# A minibinder for a YdeI/OmpD-like protein

A tryptophan set in a loop was the most distinctive residue of this site, which also held a second tryptophan, short stretches of strand and a run of charged side chains. The target was the bacteriocin resistance YdeI/OmpD-like protein from the Bacteroidota/Chlorobiota group, and the binder was a helical minibinder of 70 residues. All structures and binding effects here were computed, not measured.

Target sequence: MKKIVDNQELELIYKSGNGAWTYHLVIPNTADIDGTWGSLKVSGLIDDYELKEMNLAPRKEEDKIISINQEIRNAIGKTGGDKVTVTLYLHTHDRIHKNSEIFQCFEDASVLDSFKSLHKDQQNEILNDITSKKTEAKQIEQVNHHINQLLKQNS

Starting binder: SPLSPESVRRLREAAARARETGDVEEFARGLVRIWEEAPEEDEEAFIGIFFELEENGLRAAIRYAERLLQ

Co-folded model of the target and the binder:
Amino acid sequence: MKKIVDNQELELIYKSGNGAWTYHLVIPNTADIDGTWGSLKVSGLIDDYELKEMNLAPRKEEDKIISINQEIRNAIGKTGGDKVTVTLYLHTHDRIHKNSEIFQCFEDASVLDSFKSLHKDQQNEILNDITSKKTEAKQIEQVNHHINQLLKQNS
Amino acid sequence: SPLSPESVRRLREAAARARETGDVEEFARGLVRIWEEAPEEDEEAFIGIFFELEENGLRAAIRYAERLLQ
Repeated sequence: MKKIVDNQELELIYKSGNGAWTYHLVIPNTADIDGTWGSLKVSGLIDDYELKEMNLAPRKEEDKIISINQEIRNAIGKTGGDKVTVTLYLHTHDRIHKNSEIFQCFEDASVLDSFKSLHKDQQNEILNDITSKKTEAKQIEQVNHHINQLLKQNS
Repeated sequence: SPLSPESVRRLREAAARARETGDVEEFARGLVRIWEEAPEEDEEAFIGIFFELEENGLRAAIRYAERLLQ
């Protein structure tokens, strides 16, 4: 899991007419997190209440949101307009999203040294190409593509 | 309705299909495709449908969507 909010004060937002997300938090610095509905899970704390596997709703180019239901609001004794202290971790499973997993693939194929000899900009471009794919199958396809390119360099 | 006309048409079709099939995954996939092509001002309505689906299930999400279509 990756910490995405570290003990940060946020405002609990009330917006009438929003149904199940009438009360919500906007999670800072999440606009660039890639995912689809139901694939982004977070856990952590809001004040003293433990959040377990909450859905981080994807938004196109904006910071993502979580819904704060009545059980949570009752437990922390707060409502819209109140400040809450939040720590959140993004669950990092289902797809390759750790560079260490990619490095292990390159090591198993004997191309990790070749990869690390590239300029840092090229290394980052390769990692982003793999991690940006929407499915594990497409990520694996790109890992294999880059292994083959690196093997050509070794010849 | 808070939705653009194209989103209204597509969402009405998706809700009707979900009523017939009861297929949660098909409904969710359909919503994603509609939301991806929808204008920015429609986004909050789709967020509402998705949170209803996750909190209260398929039937609640369909009813919520149908209220938005009126």

The starting binder met the target mainly through helices 2 and 3. Each mutant was made from the best design so far and compared with it.

## W35H

Binder Trp35, in helix 2, lay against target Trp37, Pro58 and Lys60, with a backbone hydrogen bond to Lys60. With histidine there, the mutant was expected to be a much weaker binder. It could not be placed reliably on the target, perhaps because the smaller, more polar ring covered too little of these loops.

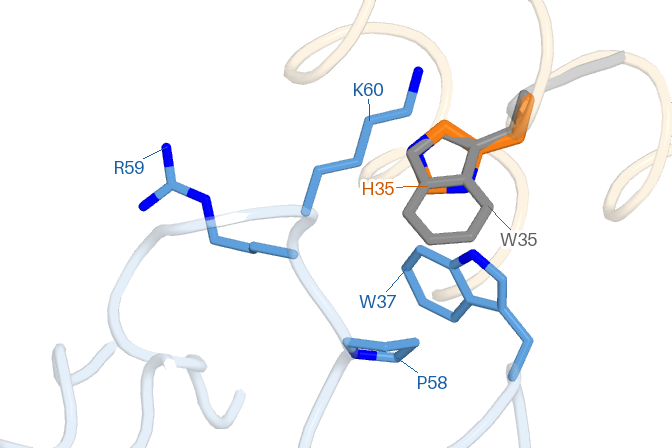
W35H laid onto the earlier pose, with the old side chain gray, the new one orange, and target Trp37, Pro58, Arg59 and Lys60 blue. In every panel, a dashed line is a polar contact in that particular model; some don't hold up in repeat predictions, and the text doesn't count them.

## A28I

Binder Ala28, in helix 2, had no consistent contact with the target. Changing it to isoleucine was expected to help, and the mutation was carried forward. Ile28 reached target Trp37, while binder Glu36 lost its backbone hydrogen bond to target Lys60. The larger hydrocarbon side chain probably buried more of the indole ring.

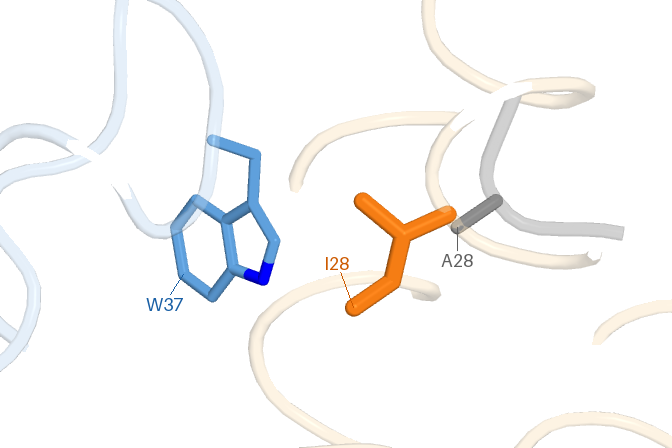
A28I beside target Trp37.

## V24A

Binder Val24, earlier in helix 2 and without a regular partner on the target, was trimmed to alanine. Predicted binding was essentially unchanged, and valine stayed. Alanine made no lasting contact either, suggesting that this position lay outside the interface.

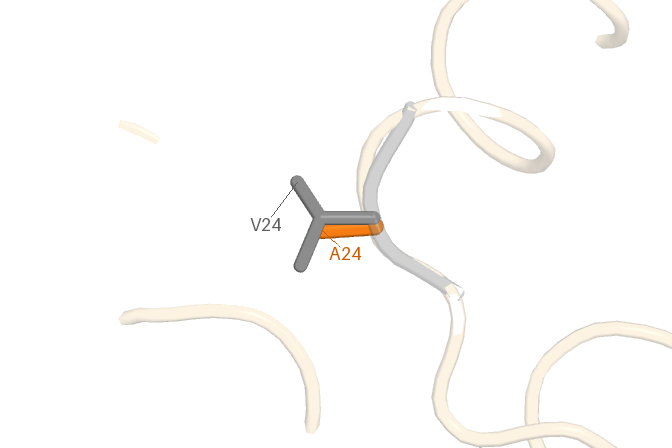
V24A, with the old binder laid onto the new pose and no target residue near enough to draw.

## E55D

Binder Glu55, in helix 3, hydrogen-bonded to target Asn69. Shortening it to aspartate gave a poorer predicted binder. Asp55 only grazed target Ala20 and Ser67, apparently lacking the reach for the old bond. Binder Ile28 also lost target Trp37, although binder Glu44 and Tyr64 gained contacts with target Trp21 and Gly19, respectively.

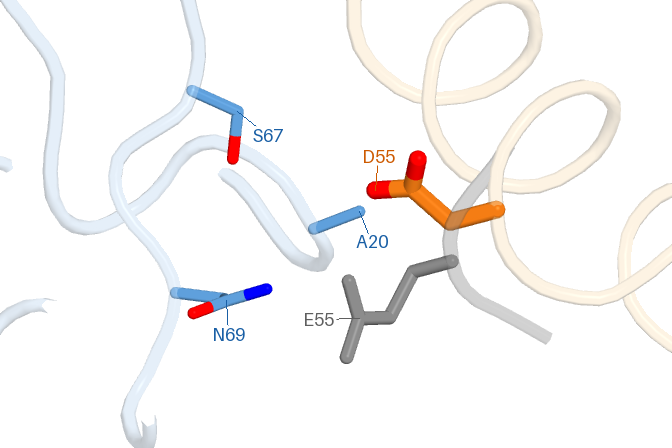
E55D with target Ala20, Ser67 and Asn69.

## G48Y and F51Y

Two residues of binder helix 3 became tyrosine. Gly48 had just brushed target Trp21, while Phe51 had nestled among target Ala20, Trp21, Trp37, Ala57, Ile65, Ile66 and Ser67. The predicted effect was strongly negative, and no dependable complex emerged. A ring replacing glycine may have crowded the interface, or a hydroxyl at 51 may have been buried without a partner; the two effects could not be separated.

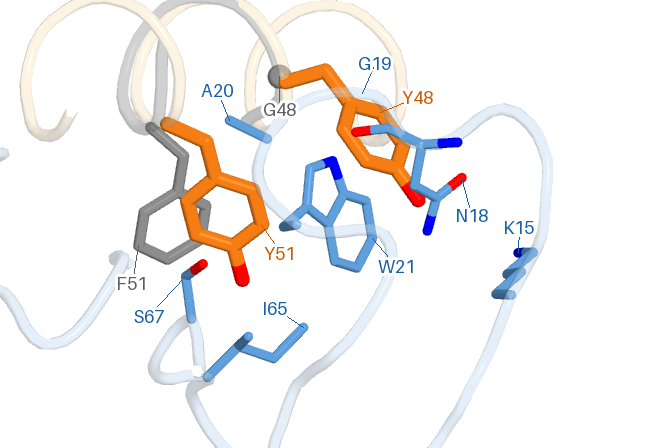
G48Y and F51Y laid onto the earlier pose, near target residues including Ala20, Trp21, Ile65 and Ser67.

## A38I and E54D

Binder Ala38, in a loop, made a backbone hydrogen bond to target Lys60. Binder Glu54, in helix 3, touched target Trp37 and Asn55 and hydrogen-bonded to the latter. Changing them to isoleucine and aspartate was expected to hurt. Asp54 kept its hydrogen bond, but Ile38 only skimmed Lys60. Binder Glu43 moved its salt bridge from target Arg59 to Lys60, and binder Ile28 left Trp37. Either mutation could have been responsible.

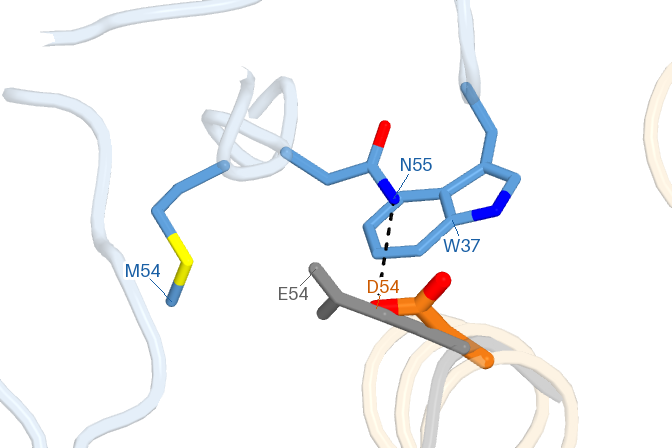
E54D with target Trp37, Met54 and Asn55.

## E43W and F50W

Tryptophan replaced both Glu43 and Phe50 in binder helix 3. Glu43 had formed a salt bridge with target Arg59 and a hydrogen bond to the backbone of target Lys60, near the like charge of target Glu62. Phe50 had rested on target Trp37. The mutant was a far poorer predicted binder, with no trustworthy placement. Lost polar bonds and excess bulk were both plausible causes.

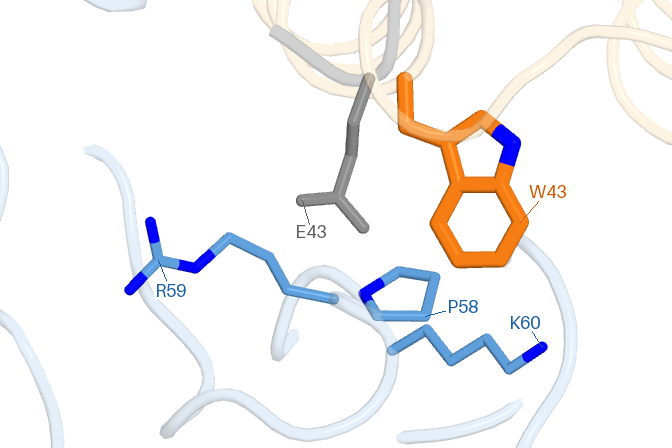
E43W with target Pro58, Arg59 and Lys60.

## W35E

In the best design so far, binder Trp35 lay along target Pro58, Arg59 and Lys60. Glutamate in its place was expected to hurt greatly. Glu35 hardly reached Lys60, and binder Ile28, Ala38 and Glu43 lost their respective interactions with target Trp37, Lys60 and Arg59, the last a salt bridge. Even beside a lysine and an arginine, negative charge seemed no substitute for a broad ring.

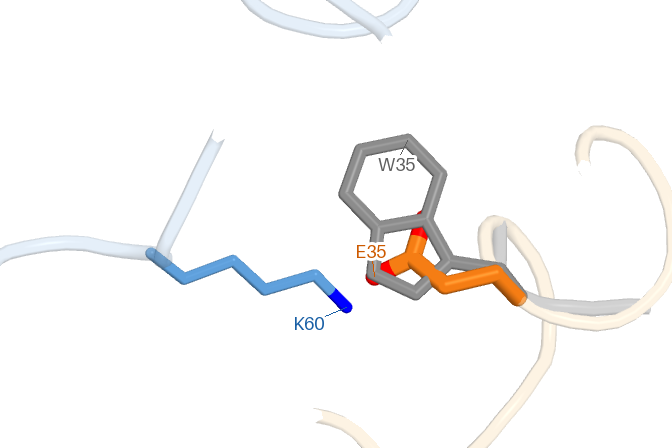
W35E near target Lys60, with the old binder laid onto the new pose.

## W35Y and F50M

Binder Trp35, on the target's Pro58 to Lys60 loop, became tyrosine, and binder Phe50, on target Trp37, became methionine. The predicted effect was about neutral, and neither was kept. Tyr35 still packed against Lys60, retained the backbone hydrogen bond and added a bond to the backbone of Pro58. Met50 stayed on Trp37, while binder Ile47 lost target Arg59. Tyrosine probably supplied aromatic surface that histidine and glutamate could not, although the two mutations might have offset each other.

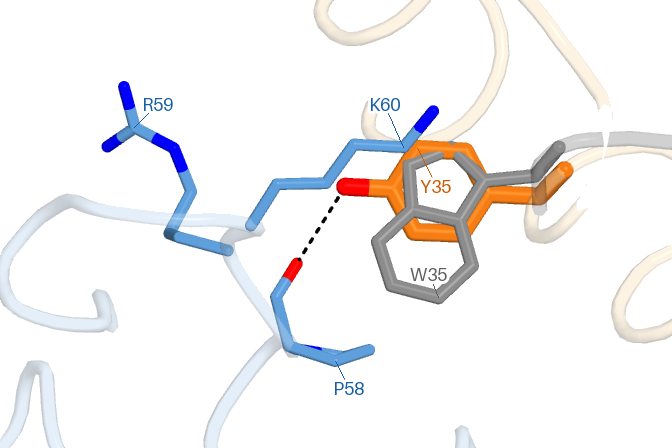
W35Y with target Pro58, Arg59 and Lys60.

## A38E and F50L

Glutamate replaced binder Ala38, whose backbone bonded to target Lys60, and leucine replaced binder Phe50, which leaned on target Trp37. This mutant was expected to be a much weaker binder. Its position on the target was too uncertain for contacts to explain the loss or assign it to one mutation.

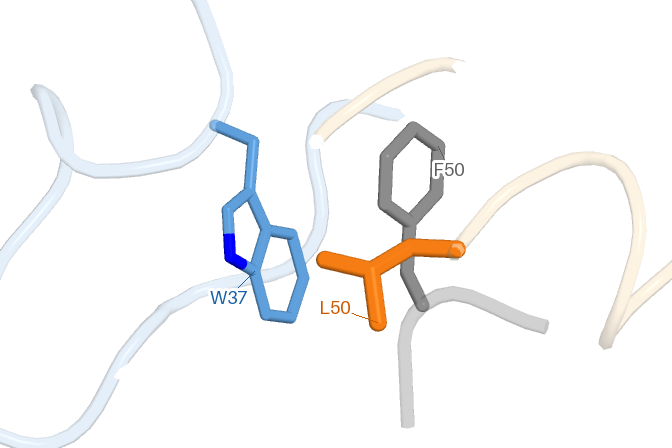
F50L beside target Trp37.

## S7A and F51Q

Binder Ser7, in helix 1 and without a stable target contact, became alanine. Binder Phe51, lodged between the target's two tryptophans and its Ile65 to Ser67 strand, became glutamine. The pair was expected to hurt severely, and no reliable binding arrangement was found. Losing the well-enclosed ring was the likelier cause, though it was not tested alone.

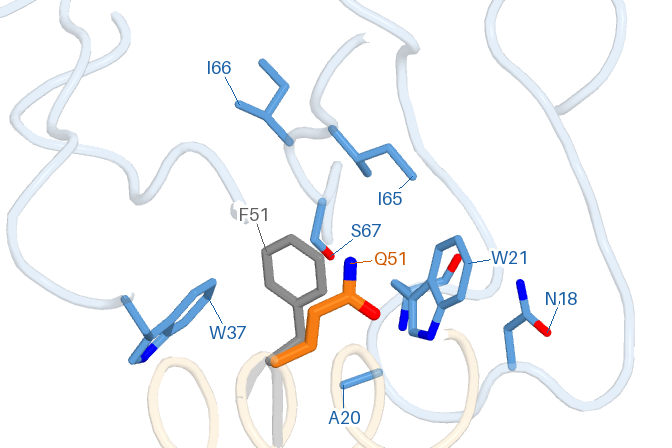
F51Q laid onto the earlier pose, among target residues including Trp21, Trp37, Ile65, Ile66 and Ser67.

## F50L and E55F

Binder Phe50, against target Trp37, became leucine, and binder Glu55, hydrogen-bonded to target Asn69, became phenylalanine. The mutant was expected to be a much stronger binder, and both mutations were carried forward.

Leu50 remained on Trp37, while Phe55 spread over target Met54, Ser67 and Asn69, probably burying more surface than glutamate had. Binder Trp35 gained Trp37 but lost target Arg59 and its bond to target Lys60, and binder Ile28 slipped off Trp37. Binder Glu44 gained a backbone hydrogen bond to target Trp21, and binder Ile47 reached target Ala57. This comparison alone could not divide the credit.

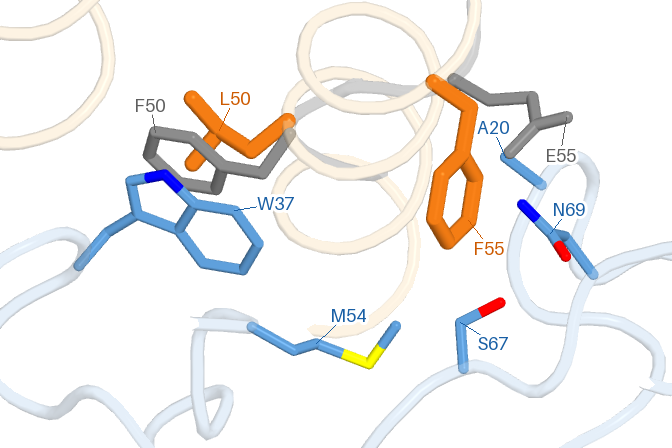
E55F and F50L with target Ala20, Trp37, Met54, Ser67 and Asn69, the old binder laid onto the new pose.

## F55Q

Binder Phe55, which covered target Met54, Ser67 and Asn69, was changed to glutamine. The predicted effect was negative. Gln55 touched Asn69 and hydrogen-bonded to Ser67 and the backbone of target Ala20, but left Met54. Polar groups must shed water to form such bonds, which may explain why they did not make up for the ring.

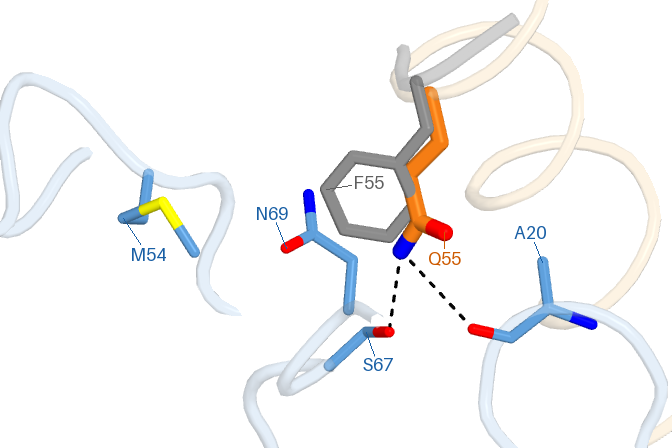
F55Q with target Ala20, Met54, Ser67 and Asn69.

## R29P and F55G

Proline replaced binder Arg29, a helix 2 residue with no persistent target contact, and glycine replaced binder Phe55 over target Met54, Ser67 and Asn69. The result was a far poorer predicted binder. Neither new residue engaged the target, and binder Glu44 lost its backbone bond to target Trp21. Beyond the missing ring, both proline and glycine tend to destabilize helices, so either mutation may have contributed.

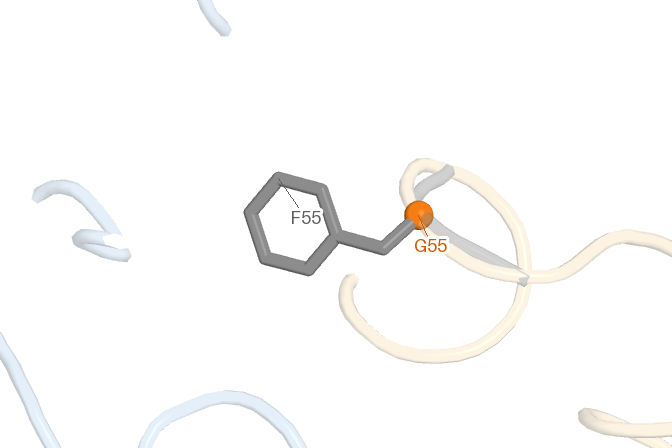
F55G, with the old binder laid onto the new pose and no target residue close enough to show.

## F55N

Asparagine took the place of binder Phe55 against target Met54, Ser67 and Asn69. The mutant was expected to be a weaker binder. The new amide hydrogen-bonded to Ser67 and Asn69 but did not pack against Met54. As with glutamine, polar bonds appeared to be worth less here than aromatic packing.

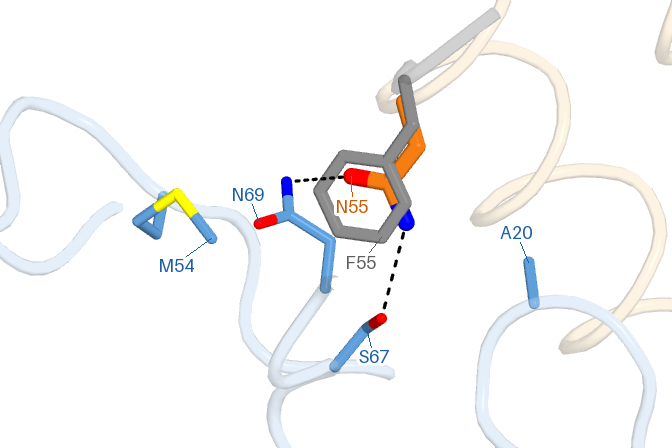
F55N with target Ala20, Met54, Ser67 and Asn69.

## L50F

Binder Leu50, resting on target Trp37, was returned to phenylalanine. The reversal was expected to hurt, so leucine stayed. Phe50 still met Trp37, and binder Ile47 now did too, so the contacts did not explain the decline. This single mutation did indicate that leucine had a benefit of its own when binder Phe55 was present.

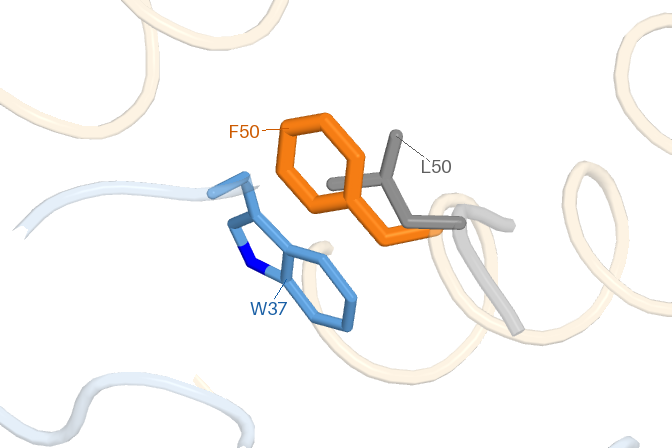
L50F beside target Trp37.

## E44A

Binder Glu44, in helix 3, formed a salt bridge with target Lys15, lay against target Trp21 and made a backbone hydrogen bond to it. With alanine there, the predicted effect was strongly negative. No convincing complex was obtained, presumably because a methyl group could neither pair with the lysine nor cover the tryptophan.

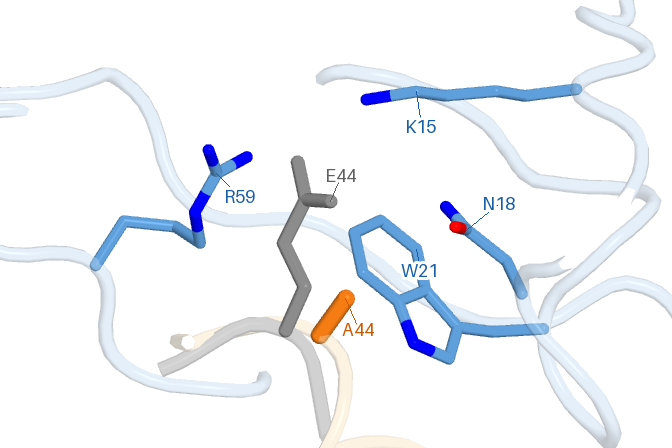
E44A laid onto the earlier pose, with target Lys15, Asn18, Trp21 and Arg59.

## V32A

Binder Val32, in helix 2, made only glancing contact with target Thr36 and Trp37. Alanine there gave a better predicted binder and was kept. Ala32 touched them just as lightly, but binder Ile28 and Leu31 settled onto Trp37, and binder Trp35 regained its backbone bond to target Lys60. Binder Glu43 lost its salt bridge to target Arg59, and binder Phe51 left both target tryptophans. The smaller side chain may have let helix 2 sit closer to Trp37.

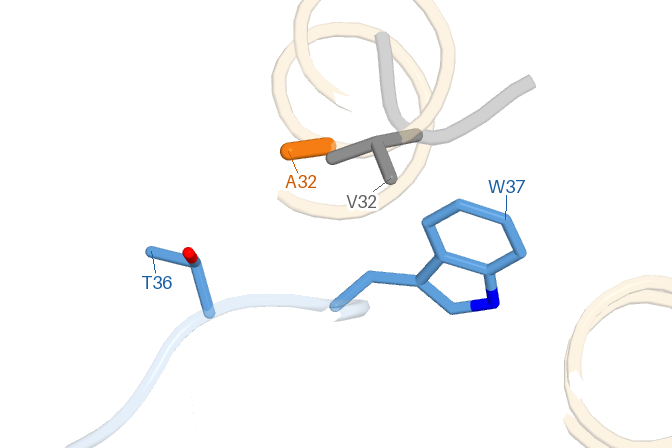
V32A with target Thr36 and Trp37.

## The final design

The best design overall carried A28I, V32A, F50L and E55F. It was expected to be a much stronger binder than the starting design, and its interface was modelled with confidence.

Final binder: SPLSPESVRRLREAAARARETGDVEEFIRGLARIWEEAPEEDEEAFIGILFELEFNGLRAAIRYAERLLQ

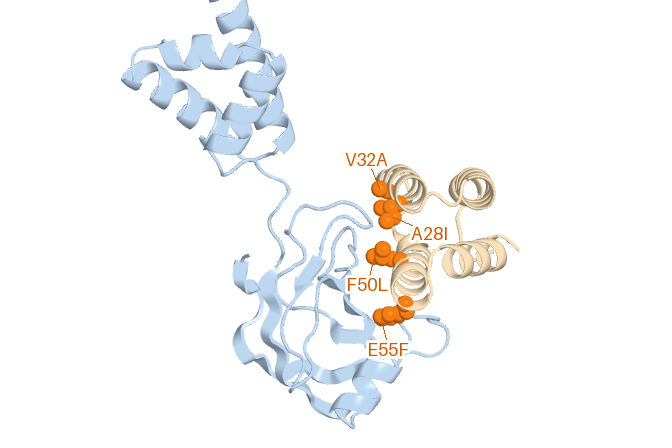
The final complex, with the target pale blue, the binder pale orange and side chains that differ from the start as orange spheres.

## What this target wants from a binder

The predictions favored a hydrophobic surround for target Trp37, supplied by binder Ile28, Leu31, Trp35, Phe46, Ile49 and Leu50. Fit seemed to count for more than bulk: isoleucine was preferred to alanine at 28, but alanine to valine at 32 and leucine to phenylalanine at 50.

Over the target's strands, they favored phenylalanine at binder position 55 and probably at 51, which was only changed alongside other mutations. Binder Ile47 and Glu54 added packing there. The target's Pro58 to Lys60 loop suited a large aromatic at binder position 35, tryptophan or possibly tyrosine, with hydrogen bonds from binder Glu43 and the backbone at 38. Target Lys15 and Trp21 called for glutamate at binder position 44.

The predictions disfavored histidine or glutamate at binder position 35, alanine at 44, and polar side chains at 55, even ones that formed hydrogen bonds. On the less direct evidence of paired mutations, they also argued against larger residues at 38, bulky rings at 43 or 48, added polarity at 51, and new prolines or glycines within the helices.